# Mutating a minibinder against an acyl-CoA thioesterase

The target was an acyl-CoA thioesterase from Halobacteria.

Target sequence: MHLRSRGSAAVDPRREPASRDGRKRQSETGRPRRTGVTFETTITVRYRDLDPMGHVNNAVYATYLETARTAFFREEVGIDLASADAALATLDIQFRAPIEHTGEVDVRIDVADVGDTSLTFAYELHADGELVAEAETVMVAMGPDGPVPLPDRVRAVAERHAAE

Starting binder: MEEEIKEILEYLGITEFKIKDNKVYLTFKGRKYTIKFFVGEDSALLELYNEKGELILRIFFDNIELWNAPGAPEGAFELIKQYLEKEAKR

Folding the sequences together gives this model.
Amino acid sequence: MHLRSRGSAAVDPRREPASRDGRKRQSETGRPRRTGVTFETTITVRYRDLDPMGHVNNAVYATYLETARTAFFREEVGIDLASADAALATLDIQFRAPIEHTGEVDVRIDVADVGDTSLTFAYELHADGELVAEAETVMVAMGPDGPVPLPDRVRAVAERHAAE
Amino acid sequence: MEEEIKEILEYLGITEFKIKDNKVYLTFKGRKYTIKFFVGEDSALLELYNEKGELILRIFFDNIELWNAPGAPEGAFELIKQYLEKEAKR
């Protein structure tokens, strides 16, 4: 995902979102093969998600991201994210195409970074085989006095998904 | 553009703000935020900053036709409001 500058605030050129290495992974001999694991889940686009103009409201995309990361934590870590003490520190979202009917959106999550207190997910949203949005979130593990190190279980799973 | 943003913010119930130089300075539940916005010929960008000056939400429309679609600006500001509500719970 890229920031753009257009005659007002200085905004970086468009960033390459969701593609962790900016290129397709290759398995041929002679270069390192990434072994990272993409988490995928499918979310129903419901009639109620469509605005009166027949498009999924832009704010609902963030709900799809939340649903997907909740599934990641439940399925890969074994915790209910709703009961975890974590904060969503940033969301960066780039819209690519509209979703214009009910059906399914496929969400792909890669772990883009594992920090001491933070976890960065990169997302791709696909509908009917088309990339409709890309995003990144940074989540921070929280204690009563602010950020704390990621729980060991979360870190272990995230590092397996992030593969060097 | 400024008048459209003003109408959207008021519709969302955000009434403590002022708009100057492509920025919205607002207060939400006792905390100050800044929205930087740019709507050009090719693209649109919204950025939400907290009182410490940290970027906490970035919304980018890589094709201006996506921003110009009916309801898209309203949806983007609705997402900003949802994020303000989450920030207020911290």

Nothing was measured in the lab: all structures were predicted, and each effect was judged from the computed interface.

## 1. R58→V, D62→A and Q82→K

This mutant was predicted to bind worse than the starting binder and was dropped. Binder R58 and D62 had formed salt bridges with target D92 and R96, respectively, which valine and alanine cannot do. The binder adopted a different pose, and K82 found no lasting partner. Losing the two charge pairs was a plausible cause.

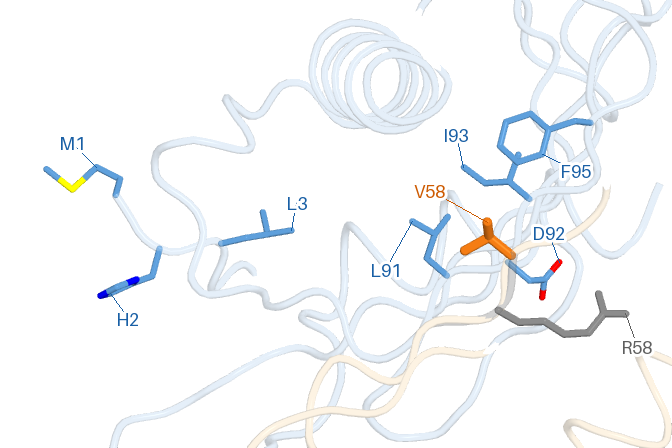
R58→V near target L91, D92, I93 and F95, with the old side chain gray, the new one orange and target residues blue. Each close-up shows one of several predicted models, with close polar atoms joined by dashes; the text counts only contacts that most of the models share.

## 2. F38→I and R58→H

Computed binding stayed about level, so the starting binder was retained. Binder H58 kept the backbone hydrogen bonds to target L91 and I93, and replaced the salt bridge to target D92 with a hydrogen bond, perhaps an adequate substitute. Binder position 38 had no stable target contact before or after.

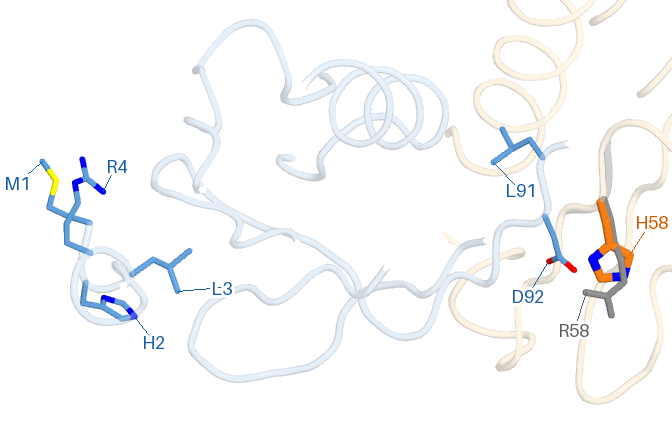
R58→H beside target L91 and D92.

## 3. R58→Q

This mutation was predicted to impair binding severely and was discarded. Binder R58 had lain against target D92 and paired with its negative charge. Glutamine is shorter and neutral, and may have been unable to stand in as histidine had, but the mutant could not be placed reliably enough to tell.

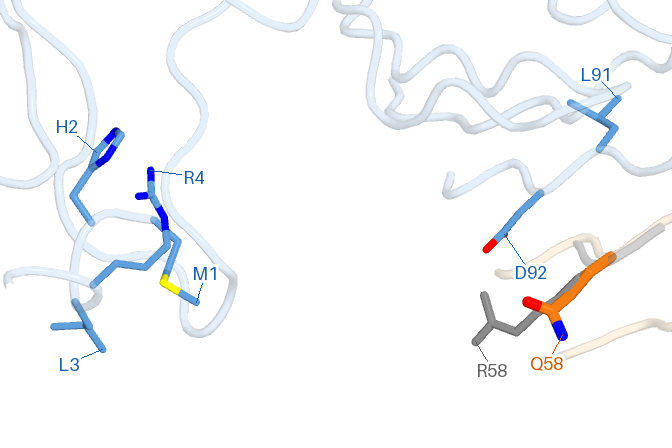
R58→Q near target L91, D92 and M1 through R4.

## 4. R58→W and Y83→H

The pair gave a far poorer predicted binder than the start and was rejected. Tryptophan could not supply the charge that binder R58 offered target D92. Histidine is shorter than binder Y83, which had hydrogen-bonded to the backbone of target L88, A89 and T90. The pose was uncertain, and either mutation could have been responsible.

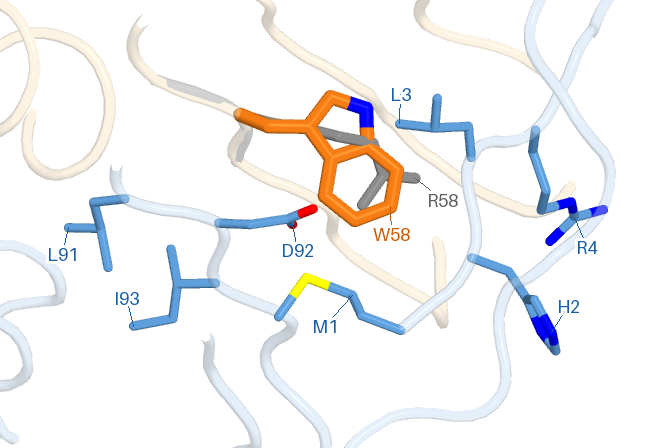
R58→W, overlaid on the earlier pose, near target L91, D92 and I93.

## 5. F60→R

Computed binding went up sharply, making this the best design so far. Binder F60, on strand 5, had rested against target Q94 and made backbone hydrogen bonds with target I93 and F95. Arginine kept these contacts, adding a salt bridge to target D92 and a backbone hydrogen bond to Q94.

Alternate side chains on a strand point the same way, so binder R58 and R60 could reach the same aspartate, which probably helped. The pose also shifted, ending a close approach between the like charges of binder K86 and target R69, while binder Y83 traded hydrogen bonds for contact with target L91.

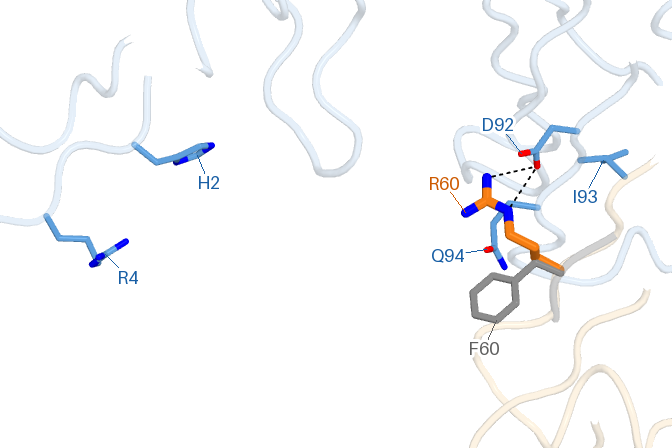
F60→R beside target D92, I93 and Q94.

## 6. R58→Y and Y83→W

Added to the R60 design, these mutations were computed to be unfavorable and were not kept. Binder Y58 still touched target D92, but in the shifted pose neither it nor R60 formed a salt bridge there. The larger binder W83 added contact with target T90, which apparently did not compensate.

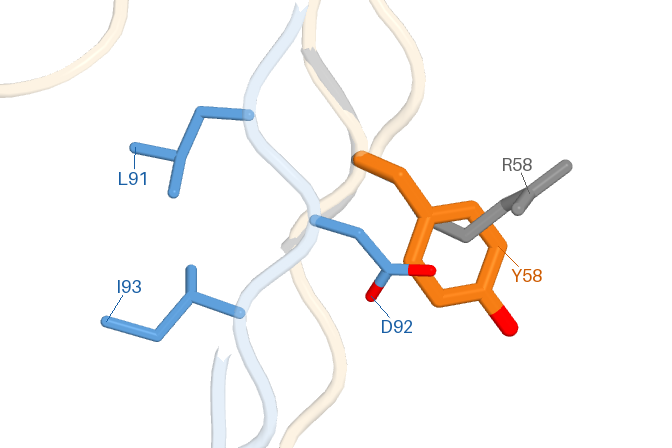
R58→Y near target L91, D92 and I93, with the old binder overlaid on the new pose.

## 7. I56→Q and Y83→F

This mutant was predicted to bind better and became the best design so far. Binder Q56 kept the backbone hydrogen bond to target L91, while F83, lacking tyrosine's hydroxyl, stayed against target L88 but left L91. As the pose shifted, binder R90 exchanged a hydrogen bond to target L88 for contact with A87. These small changes did not clearly explain the gain.

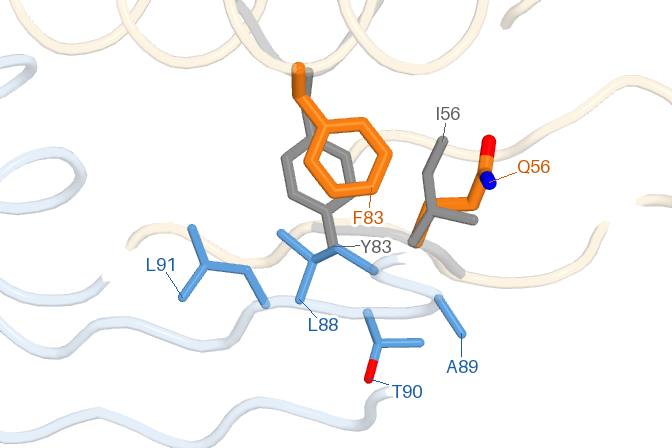
Y83→F and I56→Q near target L88 through L91, with the old binder overlaid on the new pose.

## 8. R58→A, I59→T and A76→L

Computed binding fell steeply, and the mutant was set aside. Binder A58 lost the salt bridge to target D92, and the smaller, more polar T59 lost contact with target I93. Binder L76 reached target N58 and F95, but binder F61 left N58 and E78 lost its hydrogen bond to target N57. Weakening both charge pairing and hydrophobic packing on strand 5 may have cost the most.

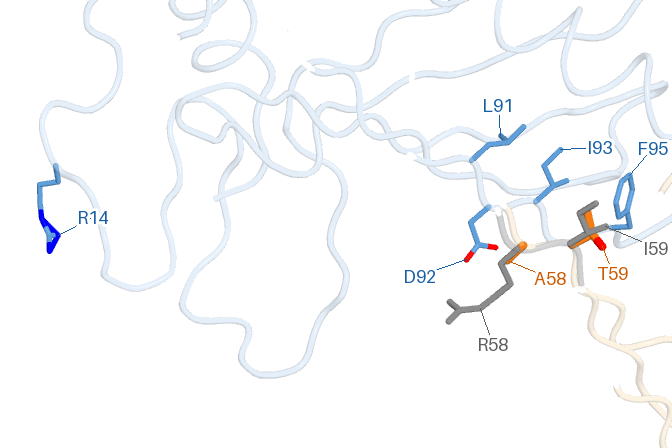
R58→A and I59→T facing target L91, D92, I93 and F95.

## 9. N22→I and L45→Y

The mutant was predicted to bind much worse and was dropped. Binder N22 and L45 had only grazed target A10 and P13, and neither replacement held a contact. Elsewhere, hydrogen bonds around target Q94 rearranged and binder L66 left target F95. The contacts offered no clear reason for so large a loss.

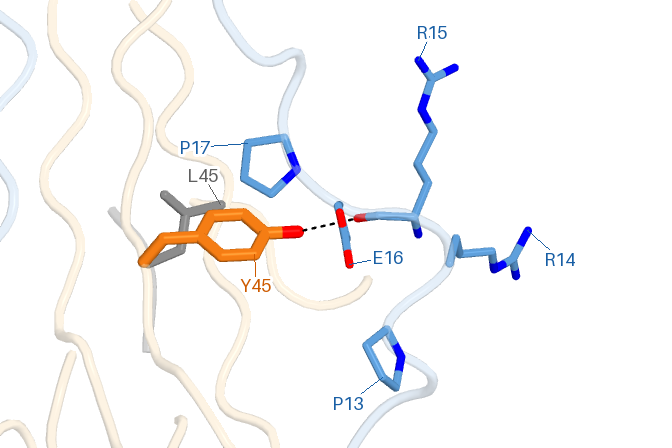
L45→Y near target P13 through P17.

## 10. F38→P, Q56→L and P73→W

Together these were computed to be strongly unfavorable, and none was kept. Binder position 38 lost contact with target P13, position 73 switched from target L3 to R4, and L56 preserved the backbone bond to target L91. Proline lacks the amide hydrogen needed for strand pairing, so it may have disturbed binder strand 3, although it was not tested alone.

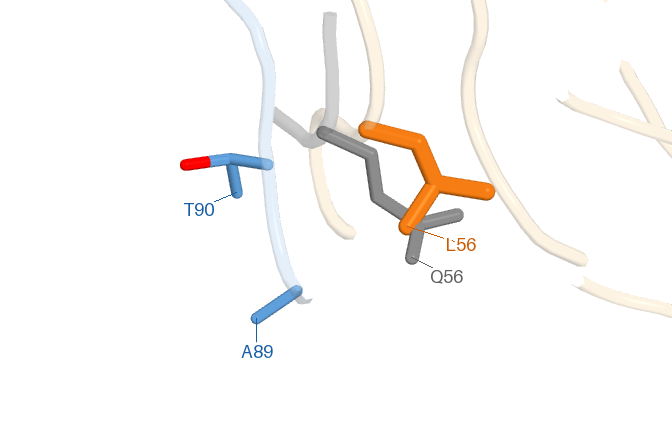
Q56→L beside target A89 and T90.

## 11. A76→M and E78→D

This was a far poorer predicted binder, leaving the best design so far unchanged. Binder D78, one carbon shorter than glutamate, still hydrogen-bonded to target N57 but no longer reached A59. Binder M76, like alanine, only brushed target N58, while binder F61 and A72 lost their contacts with that residue. Binder helix 3 may have sat less well in the shifted pose.

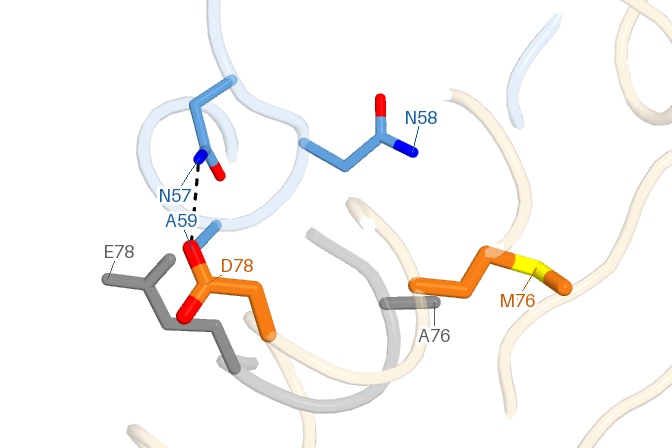
E78→D and A76→M near target N57, N58 and A59.

## 12. A76→I and Q82→M

Predicted binding was essentially unchanged, and the pair was not carried forward. Binder I76 settled against target N58 and F95, and M82 against target A59. Meanwhile, binder F61 and E78 lost their packing against N58 and A59, respectively, so the new contacts may simply have replaced old ones.

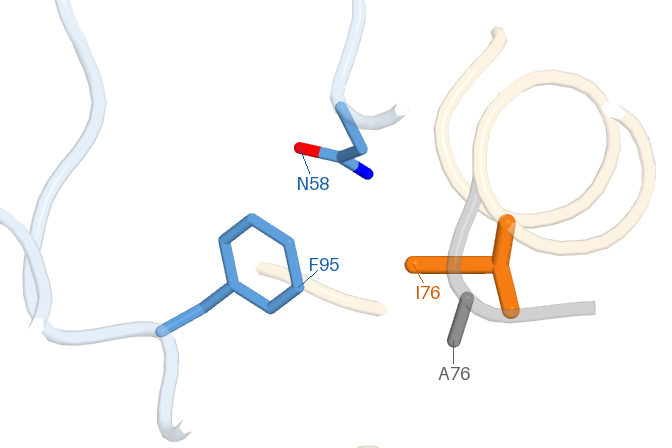
A76→I beside target N58 and F95.

## 13. K36→E, F38→M and L57→V

These mutations were predicted to improve binding, and all three entered the best design so far. Binder position 36 had no lasting target contact either way, M38 gave up phenylalanine's contact with target P13, and V57 only skimmed target L91, where leucine had packed. The contacts therefore did not explain the improvement, and no single mutation could be credited.

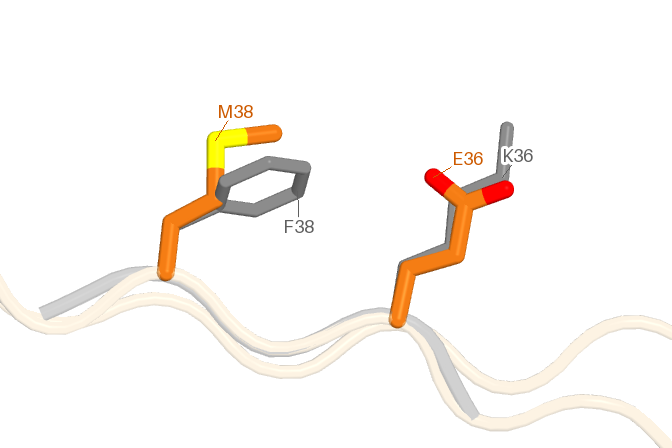
F38→M and K36→E, with the old binder overlaid on the new pose and no target residue close enough to draw.

## 14. E65→D and G75→L

Computed binding went down sharply, and the mutant was rejected. Binder position 65 held no target contact in either form. Binder L75 pressed against target N58, Y61 and F95, but the pose shifted: binder A72 and E78 lost hydrogen bonds to target N58 and N57, and binder P70 left target M53. Glycine, having no side chain, may have allowed a close approach that leucine blocked.

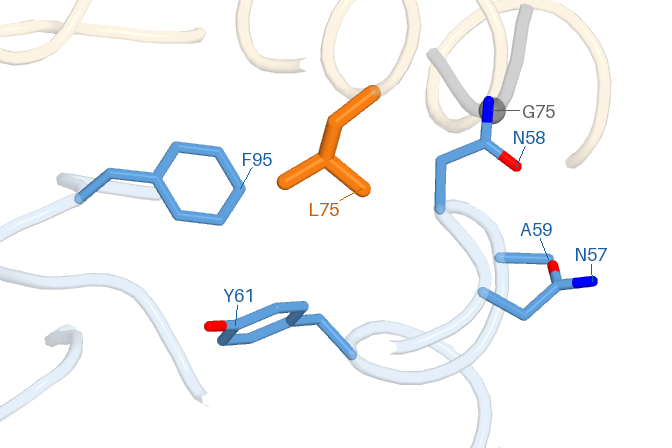
G75→L among target N57, N58, A59, Y61 and F95.

## 15. K18→E

This charge reversal was computed to be roughly neutral and was not kept. Neither side chain at binder position 18 engaged the target, which fitted the outcome. A shift in pose brought binder V39 and I64 against target S5, and binder P73 against target L3, without evident benefit.

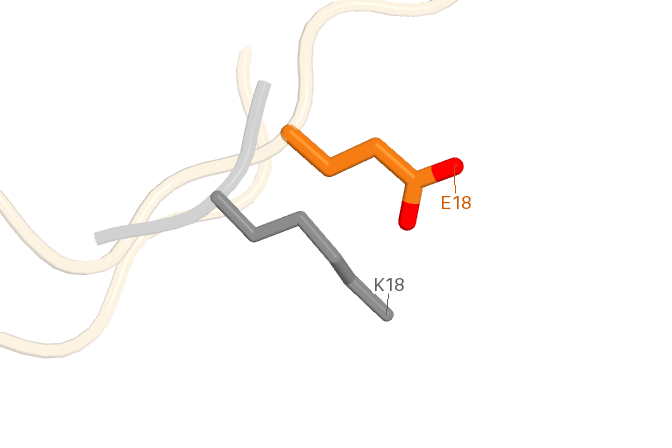
K18→E, with no target residue near enough to show.

## What the target wants from a binder

The best design overall was mutant 13, carrying K36→E, F38→M, I56→Q, L57→V, F60→R and Y83→F. It was predicted to bind far better than the start, with a confidently modelled interface.

Final binder: MEEEIKEILEYLGITEFKIKDNKVYLTFKGRKYTIEFMVGEDSALLELYNEKGELQVRIRFDNIELWNAPGAPEGAFELIKQFLEKEAKR

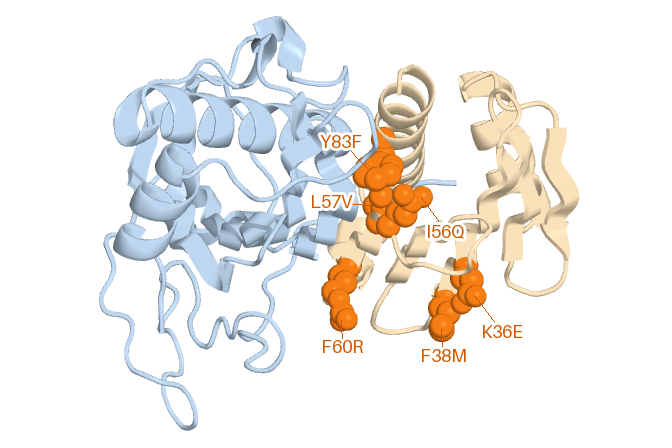
The final complex, with the target pale blue, the binder pale orange and side chains that differ from the start as orange spheres.

The predictions favored a binder strand whose positions 56, 58 and 60 paired with the backbone of target L91, I93 and F95. Arginine suited binder positions 58 and 60, near acidic target D92, although only R58 held that salt bridge in the final model, where R60 lay against target Q94. Hydrophobic binder I59, F61 and L66 gathered around target F95, and acidic binder D62 paired with target R96.

On binder helix 3, the favored design had glycine at 75, glutamate at 78 to reach target N57 and A59, leucine at 79 against target A59 and A62, phenylalanine at 83 against target L88, and lysine at 86 opposite target E66.

The predictions argued against replacing binder R58, where only the histidine mutant held level. They also cautioned against proline in strand 3, tyrosine at 45, threonine at 59, bulk at 75 and a shorter acid at 78, although each of these was seen only alongside other mutations.